Student: An isoleucine on one of the target's strands touches two binding loops of our starting nanobody. The target is HypA, a hydrogenase maturation nickel metallochaperone from Erythrobacteraceae.

Its sequence is MHETGIVRGLVRHLDALAQDAGAIAIDRVHVSLGALSQFSPAHFREHFEEEIEGTIAQGAQLEIEEASDPADPDALHVVIRSVDLDIPDDAS

The nanobody binder starts as QVQLVETGGGLVQAGGSLRLSCATSGFSLKDYLGGWYRQAPGKERELVASINVVGNAYYADSVKGRFTISRDNAKNTISLEMNSLKPDDTAVYYCNIRRAGNRSDSNWGQGTQVTVSS

What surrounds that isoleucine?

Tutor: Numbering each chain sequentially, without an antibody scheme, it is the target's Ile24. The site also includes strand residues Asp27, Gln61 and Asp86, and loop residues such as Thr55, Gln58 and Pro88. All structures and binding effects here are computed from modelled interfaces, not measured.

Student: Is Gly101Asp, in the binder's CDR3, expected to enhance or reduce affinity?

Tutor: It is expected to reduce it. The glycine's backbone hydrogen-bonds to the target's Asp27 and Gln61, while the variant cannot be placed reliably. A side chain may crowd that close approach, and a negative charge could also repel Asp27.

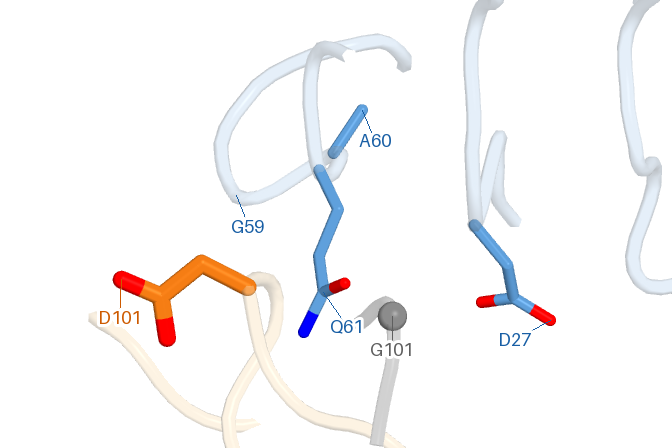
Gly101Asp laid onto the earlier pose, with the old side chain gray, the new one orange and target residues, including Asp27 and Gln61, blue. Only one of the repeated predictions is pictured each time, with dashes for its possible hydrogen bonds; the text goes by what most predictions agree on, which may be fewer bonds.

Student: Does Leu33Phe, in CDR1, weaken the interaction?

Tutor: Yes, it is predicted to. The leucine packs against the target's Ile24 and Ala25, and with phenylalanine the arrangement becomes uncertain. Both are hydrophobic, so the rigid ring may be the wrong shape.

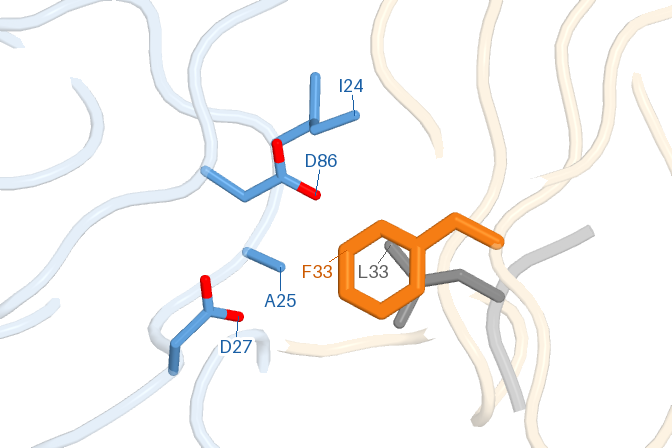
Leu33Phe with the target's Ile24 and Ala25.

Student: How would you describe the impact of Tyr58Thr, in CDR2?

Tutor: Negligible, by prediction. The tyrosine rests on the target's Pro88. The threonine variant has no dependable pose, so its contacts cannot explain the tie, but the ring may contribute little. We keep the starting design.

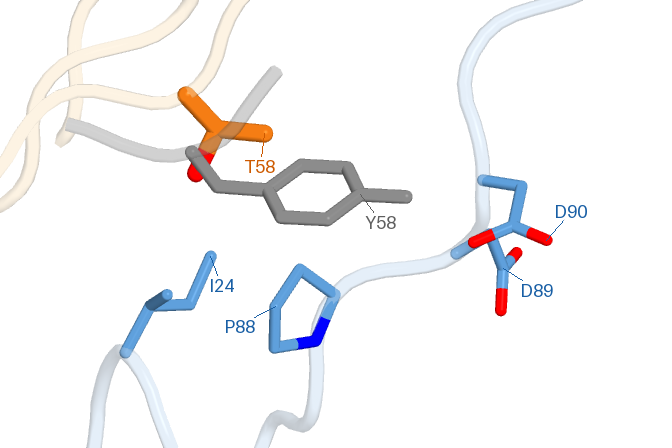
Tyr58Thr with the target's Ile24 and Pro88.

Student: If Asn52Asp, also in CDR2, were the only difference, would binding remain the same?

Tutor: No, predicted binding decreases. The asparagine lies against the target's Ile24 and hydrogen-bonds to its backbone. The variant's placement is unclear, but aspartate, though similar in size, lacks the amide's hydrogen-bond donor and brings a charge beside a hydrophobic residue.

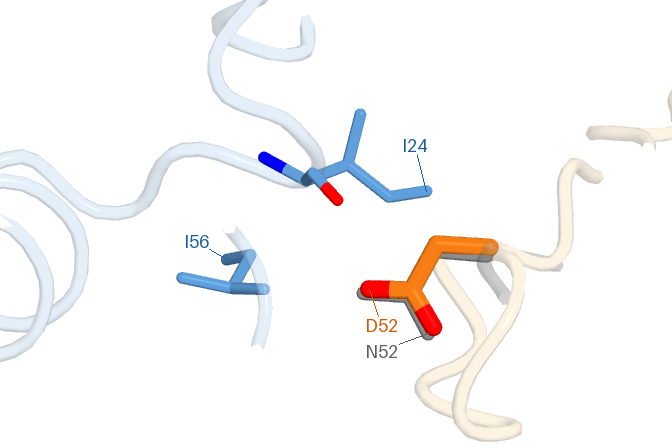
Asn52Asp laid onto the earlier pose, with the target's Ile24 and Ile56.

Student: Should Leu33Tyr raise or lower affinity?

Tutor: It is expected to lower it. Leucine's fit against the target's Ile24 and Ala25 again gives way to an uncertain pose. Two aromatic residues now fare worse, suggesting that a ring is awkward here with or without a hydroxyl.

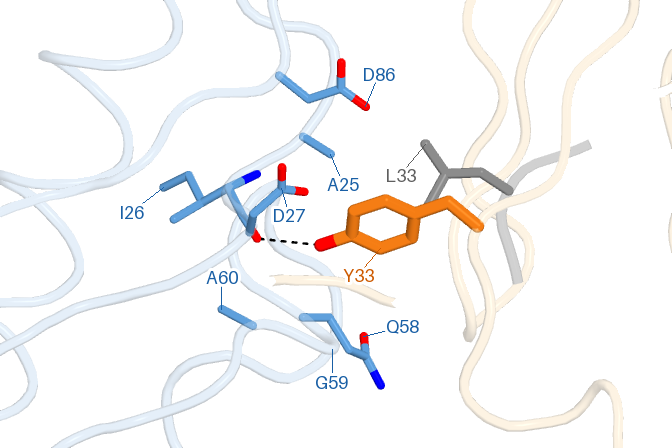
Leu33Tyr with the target's Ala25, Asp27 and Gln58.

Student: Does Gly101Tyr loosen the interaction?

Tutor: Yes, in the prediction. No trustworthy arrangement emerges to preserve the backbone bonds to the target's Asp27 and Gln61. Tyrosine is uncharged, so repulsion alone cannot explain the losses at this position.

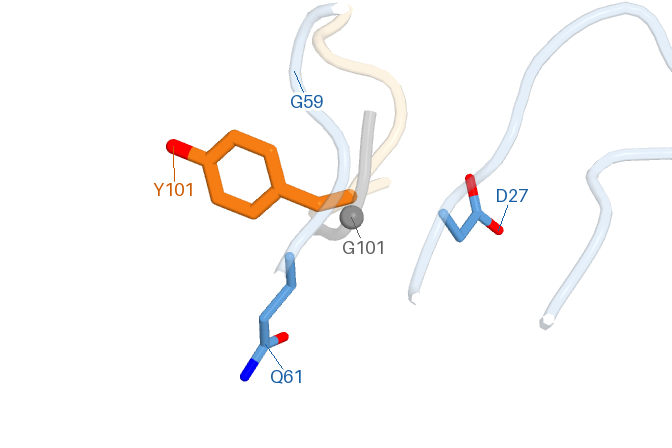
Gly101Tyr with the target's Asp27, Gly59 and Gln61.

Student: What impact does Ser50Ile, in CDR2, have on binding?

Tutor: A positive one, the prediction says. Serine only grazes the target's Ile24, whereas isoleucine packs against it. The larger, nonpolar side chain probably fills a gap and shields hydrophobic surface from water. This variant becomes the best design so far.

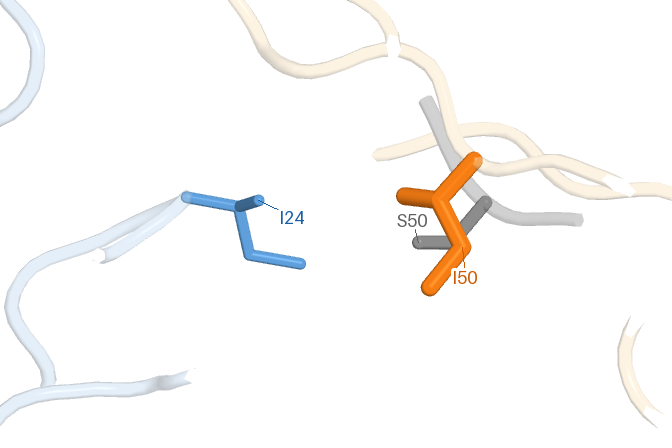
Ser50Ile with the target's Ile24.

Student: If we add only Gly101Phe to that design, does binding hold steady?

Tutor: No, predicted binding falls sharply. Glycine brings its backbone up to the target's Asp27 and Gln61, and the phenylalanine variant finds no convincing placement. A bulky ring plausibly obstructs that approach.

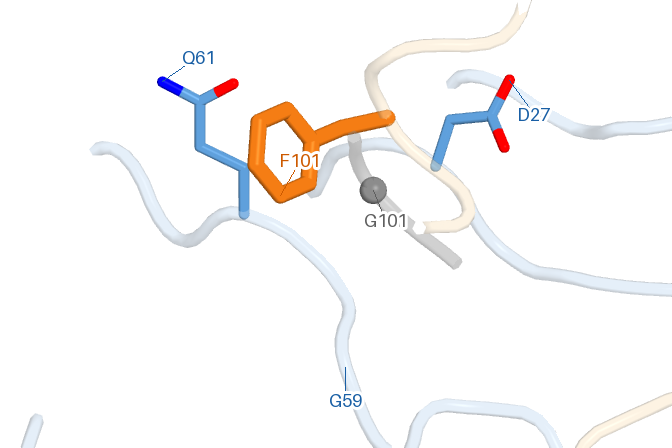
Gly101Phe with the target's Asp27, Gly59 and Gln61.

Student: Is Arg98Gln, in CDR3, expected to enhance or reduce affinity?

Tutor: The expectation is a reduction. The arginine forms a salt bridge with the target's Asp86. The variant's contacts are unresolved, but glutamine is shorter and neutral, so losing that charge pair is the likely cost.

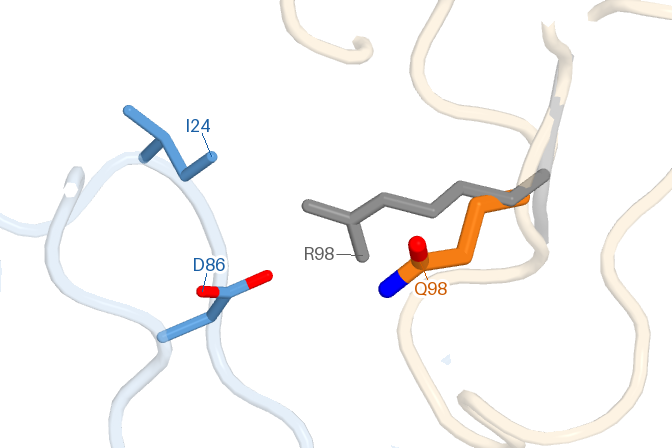
Arg98Gln with the target's Ile24 and Asp86.

Student: Does Gly101Asn weaken the interaction?

Tutor: Yes, the modelled interaction weakens, and the pose that bonds the backbone to the target's Asp27 and Gln61 is in doubt. Even a modest, neutral side chain is unwelcome. Space may be tight, or the loop may need a bend that glycine adopts most easily.

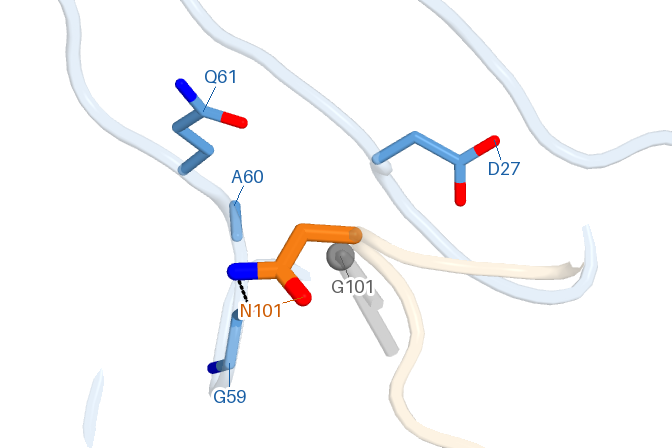
Gly101Asn with the target's Asp27, Gly59 and Gln61.

Student: How would you describe the effect of Val54Arg, in CDR2?

Tutor: Negative, according to the prediction. Valine sits against the target's Thr55, while the arginine variant cannot be positioned with confidence. A compact nonpolar side chain may suit this contact better than a long, charged one.

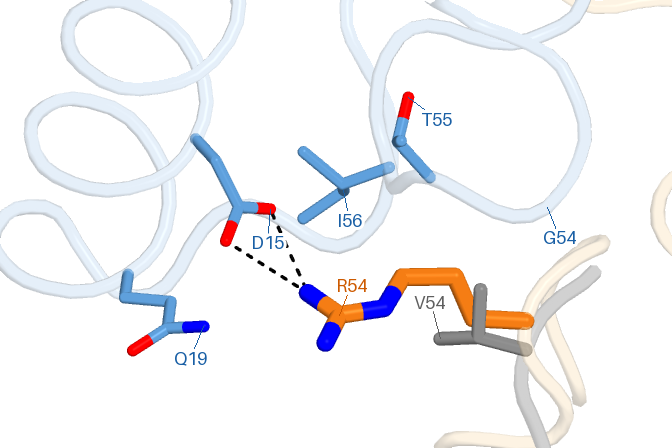
Val54Arg with the target's Gly54, Thr55 and Ile56.

Student: If Leu33Ile were the only difference from the best design so far, would binding stay the same?

Tutor: No, it is predicted to increase. Isoleucine keeps leucine's contact with the target's Ile24 and gives up Ala25, while the binder's Val53 gains a contact with the target's Gln58. Branching closer to the backbone may let the loops settle more snugly. We carry this change forward alongside Ser50Ile.

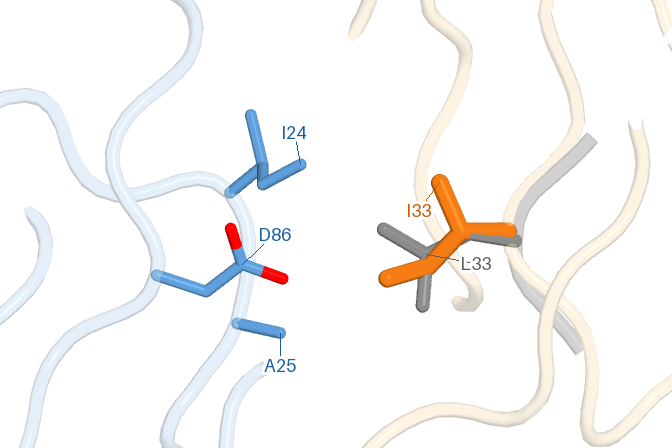
Leu33Ile with the target's Ile24 and Ala25.

Student: Would you expect Ile50Phe to raise or lower affinity?

Tutor: It is expected to lower it greatly. Ile50 now touches both Ile24 and Pro88 of the target, and phenylalanine leaves the pose unsettled. Taken together, the variants suggest a space that serine underfills, isoleucine fits and a ring overfills.

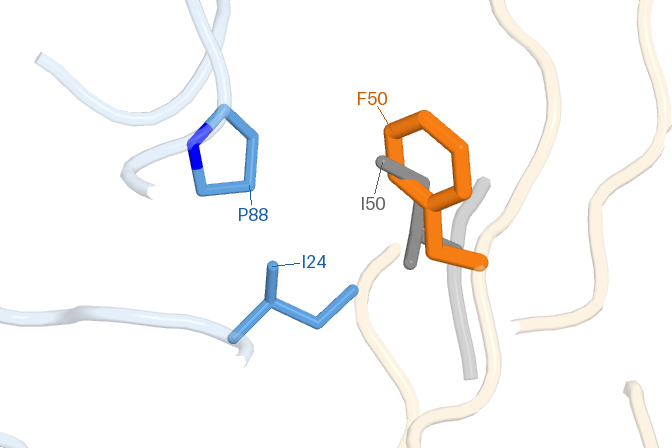
Ile50Phe with the target's Ile24 and Pro88.

Student: Does Tyr58Ile weaken the interaction?

Tutor: No, the predicted interaction is essentially unaffected. In the current design, tyrosine contacts the target's Ile24 and Pro88 and hydrogen-bonds to the backbone of Ala23. Isoleucine retains both packing contacts without the bond, and the binder's Ile33 loses touch with Ile24. Those losses apparently cost little overall, but with no gain, Tyr58 stays.

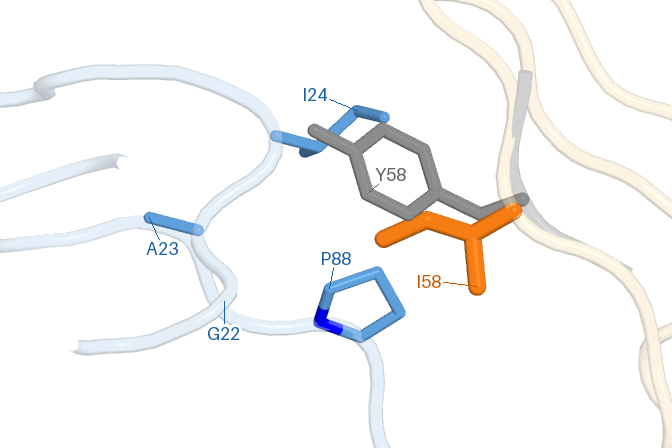
Tyr58Ile with the target's Ala23, Ile24 and Pro88.

Student: What is the impact of Asn52Gln?

Tutor: Strongly negative, as computed. Glutamine has the same amide that asparagine uses to bond to the target's Ile24 backbone, yet the variant has no reliable pose. Its extra carbon may push the amide out of position, so length seems to matter along with chemistry.

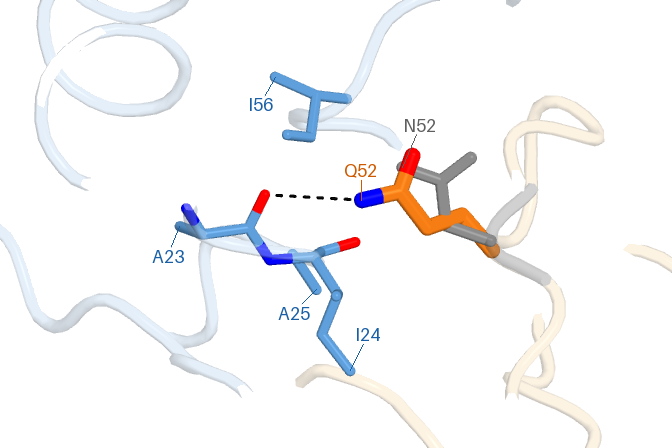
Asn52Gln with the target's Ala23, Ile24 and Ala25.

Student: With Asn52Tyr as the only change, would binding be unaltered?

Tutor: No, a steep decrease is predicted. Where asparagine both touches and bonds to the target's Ile24, tyrosine's contacts remain undetermined. Its hydroxyl can donate a hydrogen bond, but probably lies too far out on a bulky ring to replace this one.

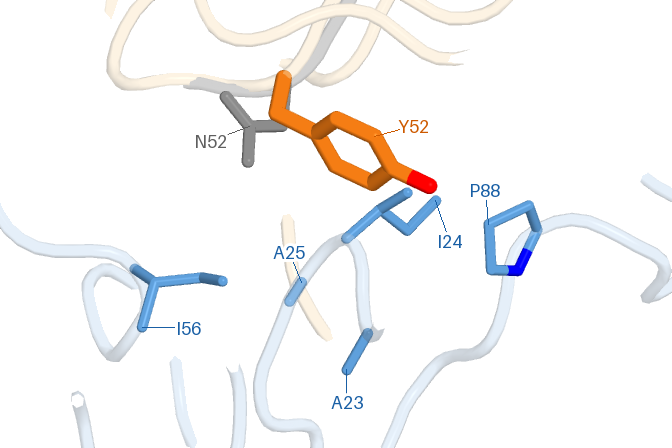
Asn52Tyr laid onto the earlier pose, with the target's Ile24 and Pro88.

Student: Is Gly101Ile expected to strengthen or reduce affinity?

Tutor: It is expected to reduce it substantially. At this stage the glycine's backbone bonds only to the target's Gln61, and the variant again lacks a credible placement. Acidic, polar, aromatic and aliphatic replacements all fare worse, which points to a need for glycine's smallness or flexibility.

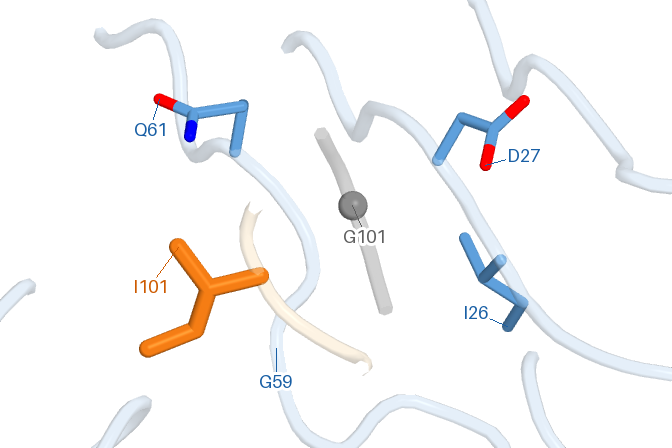
Gly101Ile with the target's Asp27, Gly59 and Gln61.

Student: Does Tyr58Arg weaken the interaction?

Tutor: No, the modelled interaction tightens. Tyrosine's contacts with the target's Ala23, Ile24 and Pro88 are exchanged for packing against Ala91 and Ser92, at the end of the target chain. No salt bridge appears for this arginine. Its reach may be what helps, since the shorter threonine and isoleucine bring no gain. This is now the best design so far.

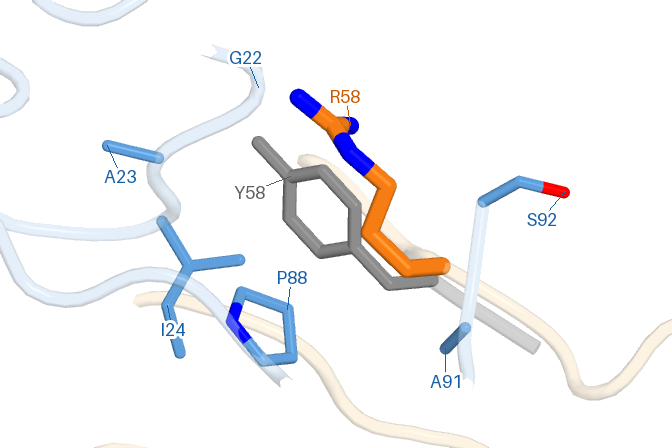
Tyr58Arg with the target's Ile24, Pro88, Ala91 and Ser92.

Student: How would you describe the impact of Asn52Ile?

Tutor: Very negative, by prediction, and the pose is doubtful. Isoleucine might pack against the target's Ile24, but its side chain cannot replace asparagine's hydrogen bond to that backbone. Hydrophobicity alone does not seem enough here.

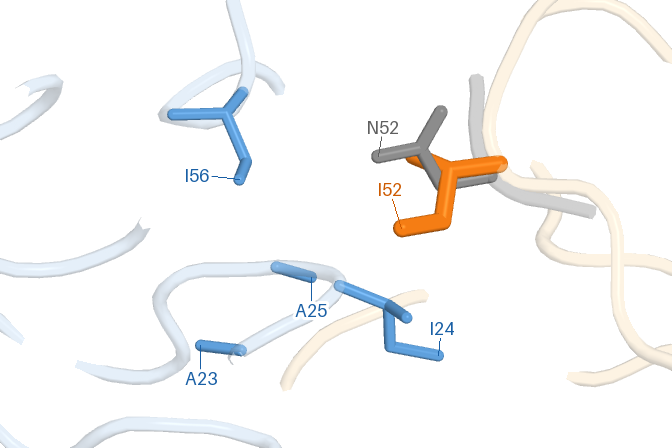
Asn52Ile laid onto the earlier pose, with the target's Ala23, Ile24 and Ala25.

Student: Which design comes out best overall?

Tutor: The one combining Leu33Ile, Ser50Ile and Tyr58Arg. It is predicted to bind far better than the start, though its interface is modelled with only moderate confidence.

Its sequence is QVQLVETGGGLVQAGGSLRLSCATSGFSLKDYIGGWYRQAPGKERELVAIINVVGNARYADSVKGRFTISRDNAKNTISLEMNSLKPDDTAVYYCNIRRAGNRSDSNWGQGTQVTVSS

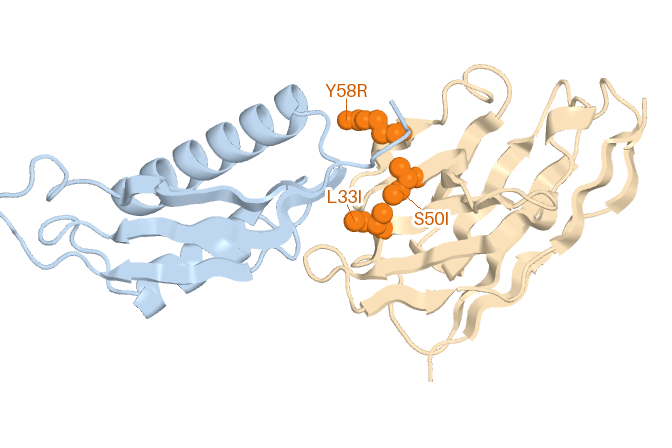
The final complex, with the target pale blue, the binder pale orange and the side chains that differ from the start as orange spheres.

Student: So what does this target want from a binder?

Tutor: The predictions favor surrounding the target's Ile24 with branched, nonpolar side chains: isoleucine at binder positions 33 and 50, the latter also meeting Pro88. Beside them they favor Asn52, whose short amide bonds to the Ile24 backbone, and compact Val54 against the target's Thr55.

In CDR3, they favor glycine at 101 and a positive charge at 98, facing the target's Asp86. The binder's Arg103 also pairs with the target's Asp27 and Asp86, and its Lys30 and Asp31 hydrogen-bond to the target's Gln58, though no variant tests these.

Binder position 58 is more tolerant, and arginine does best, reaching the target's Ala91 and Ser92. In the final model, the binder's Leu47 also touches that Ala91, while its Tyr59, Asp61 and Lys64 hydrogen-bond to Ser92.

The predictions argue against aromatic rings at 33 or 50, arginine at 54, removing the charge at 98, and replacing Asn52 or Gly101.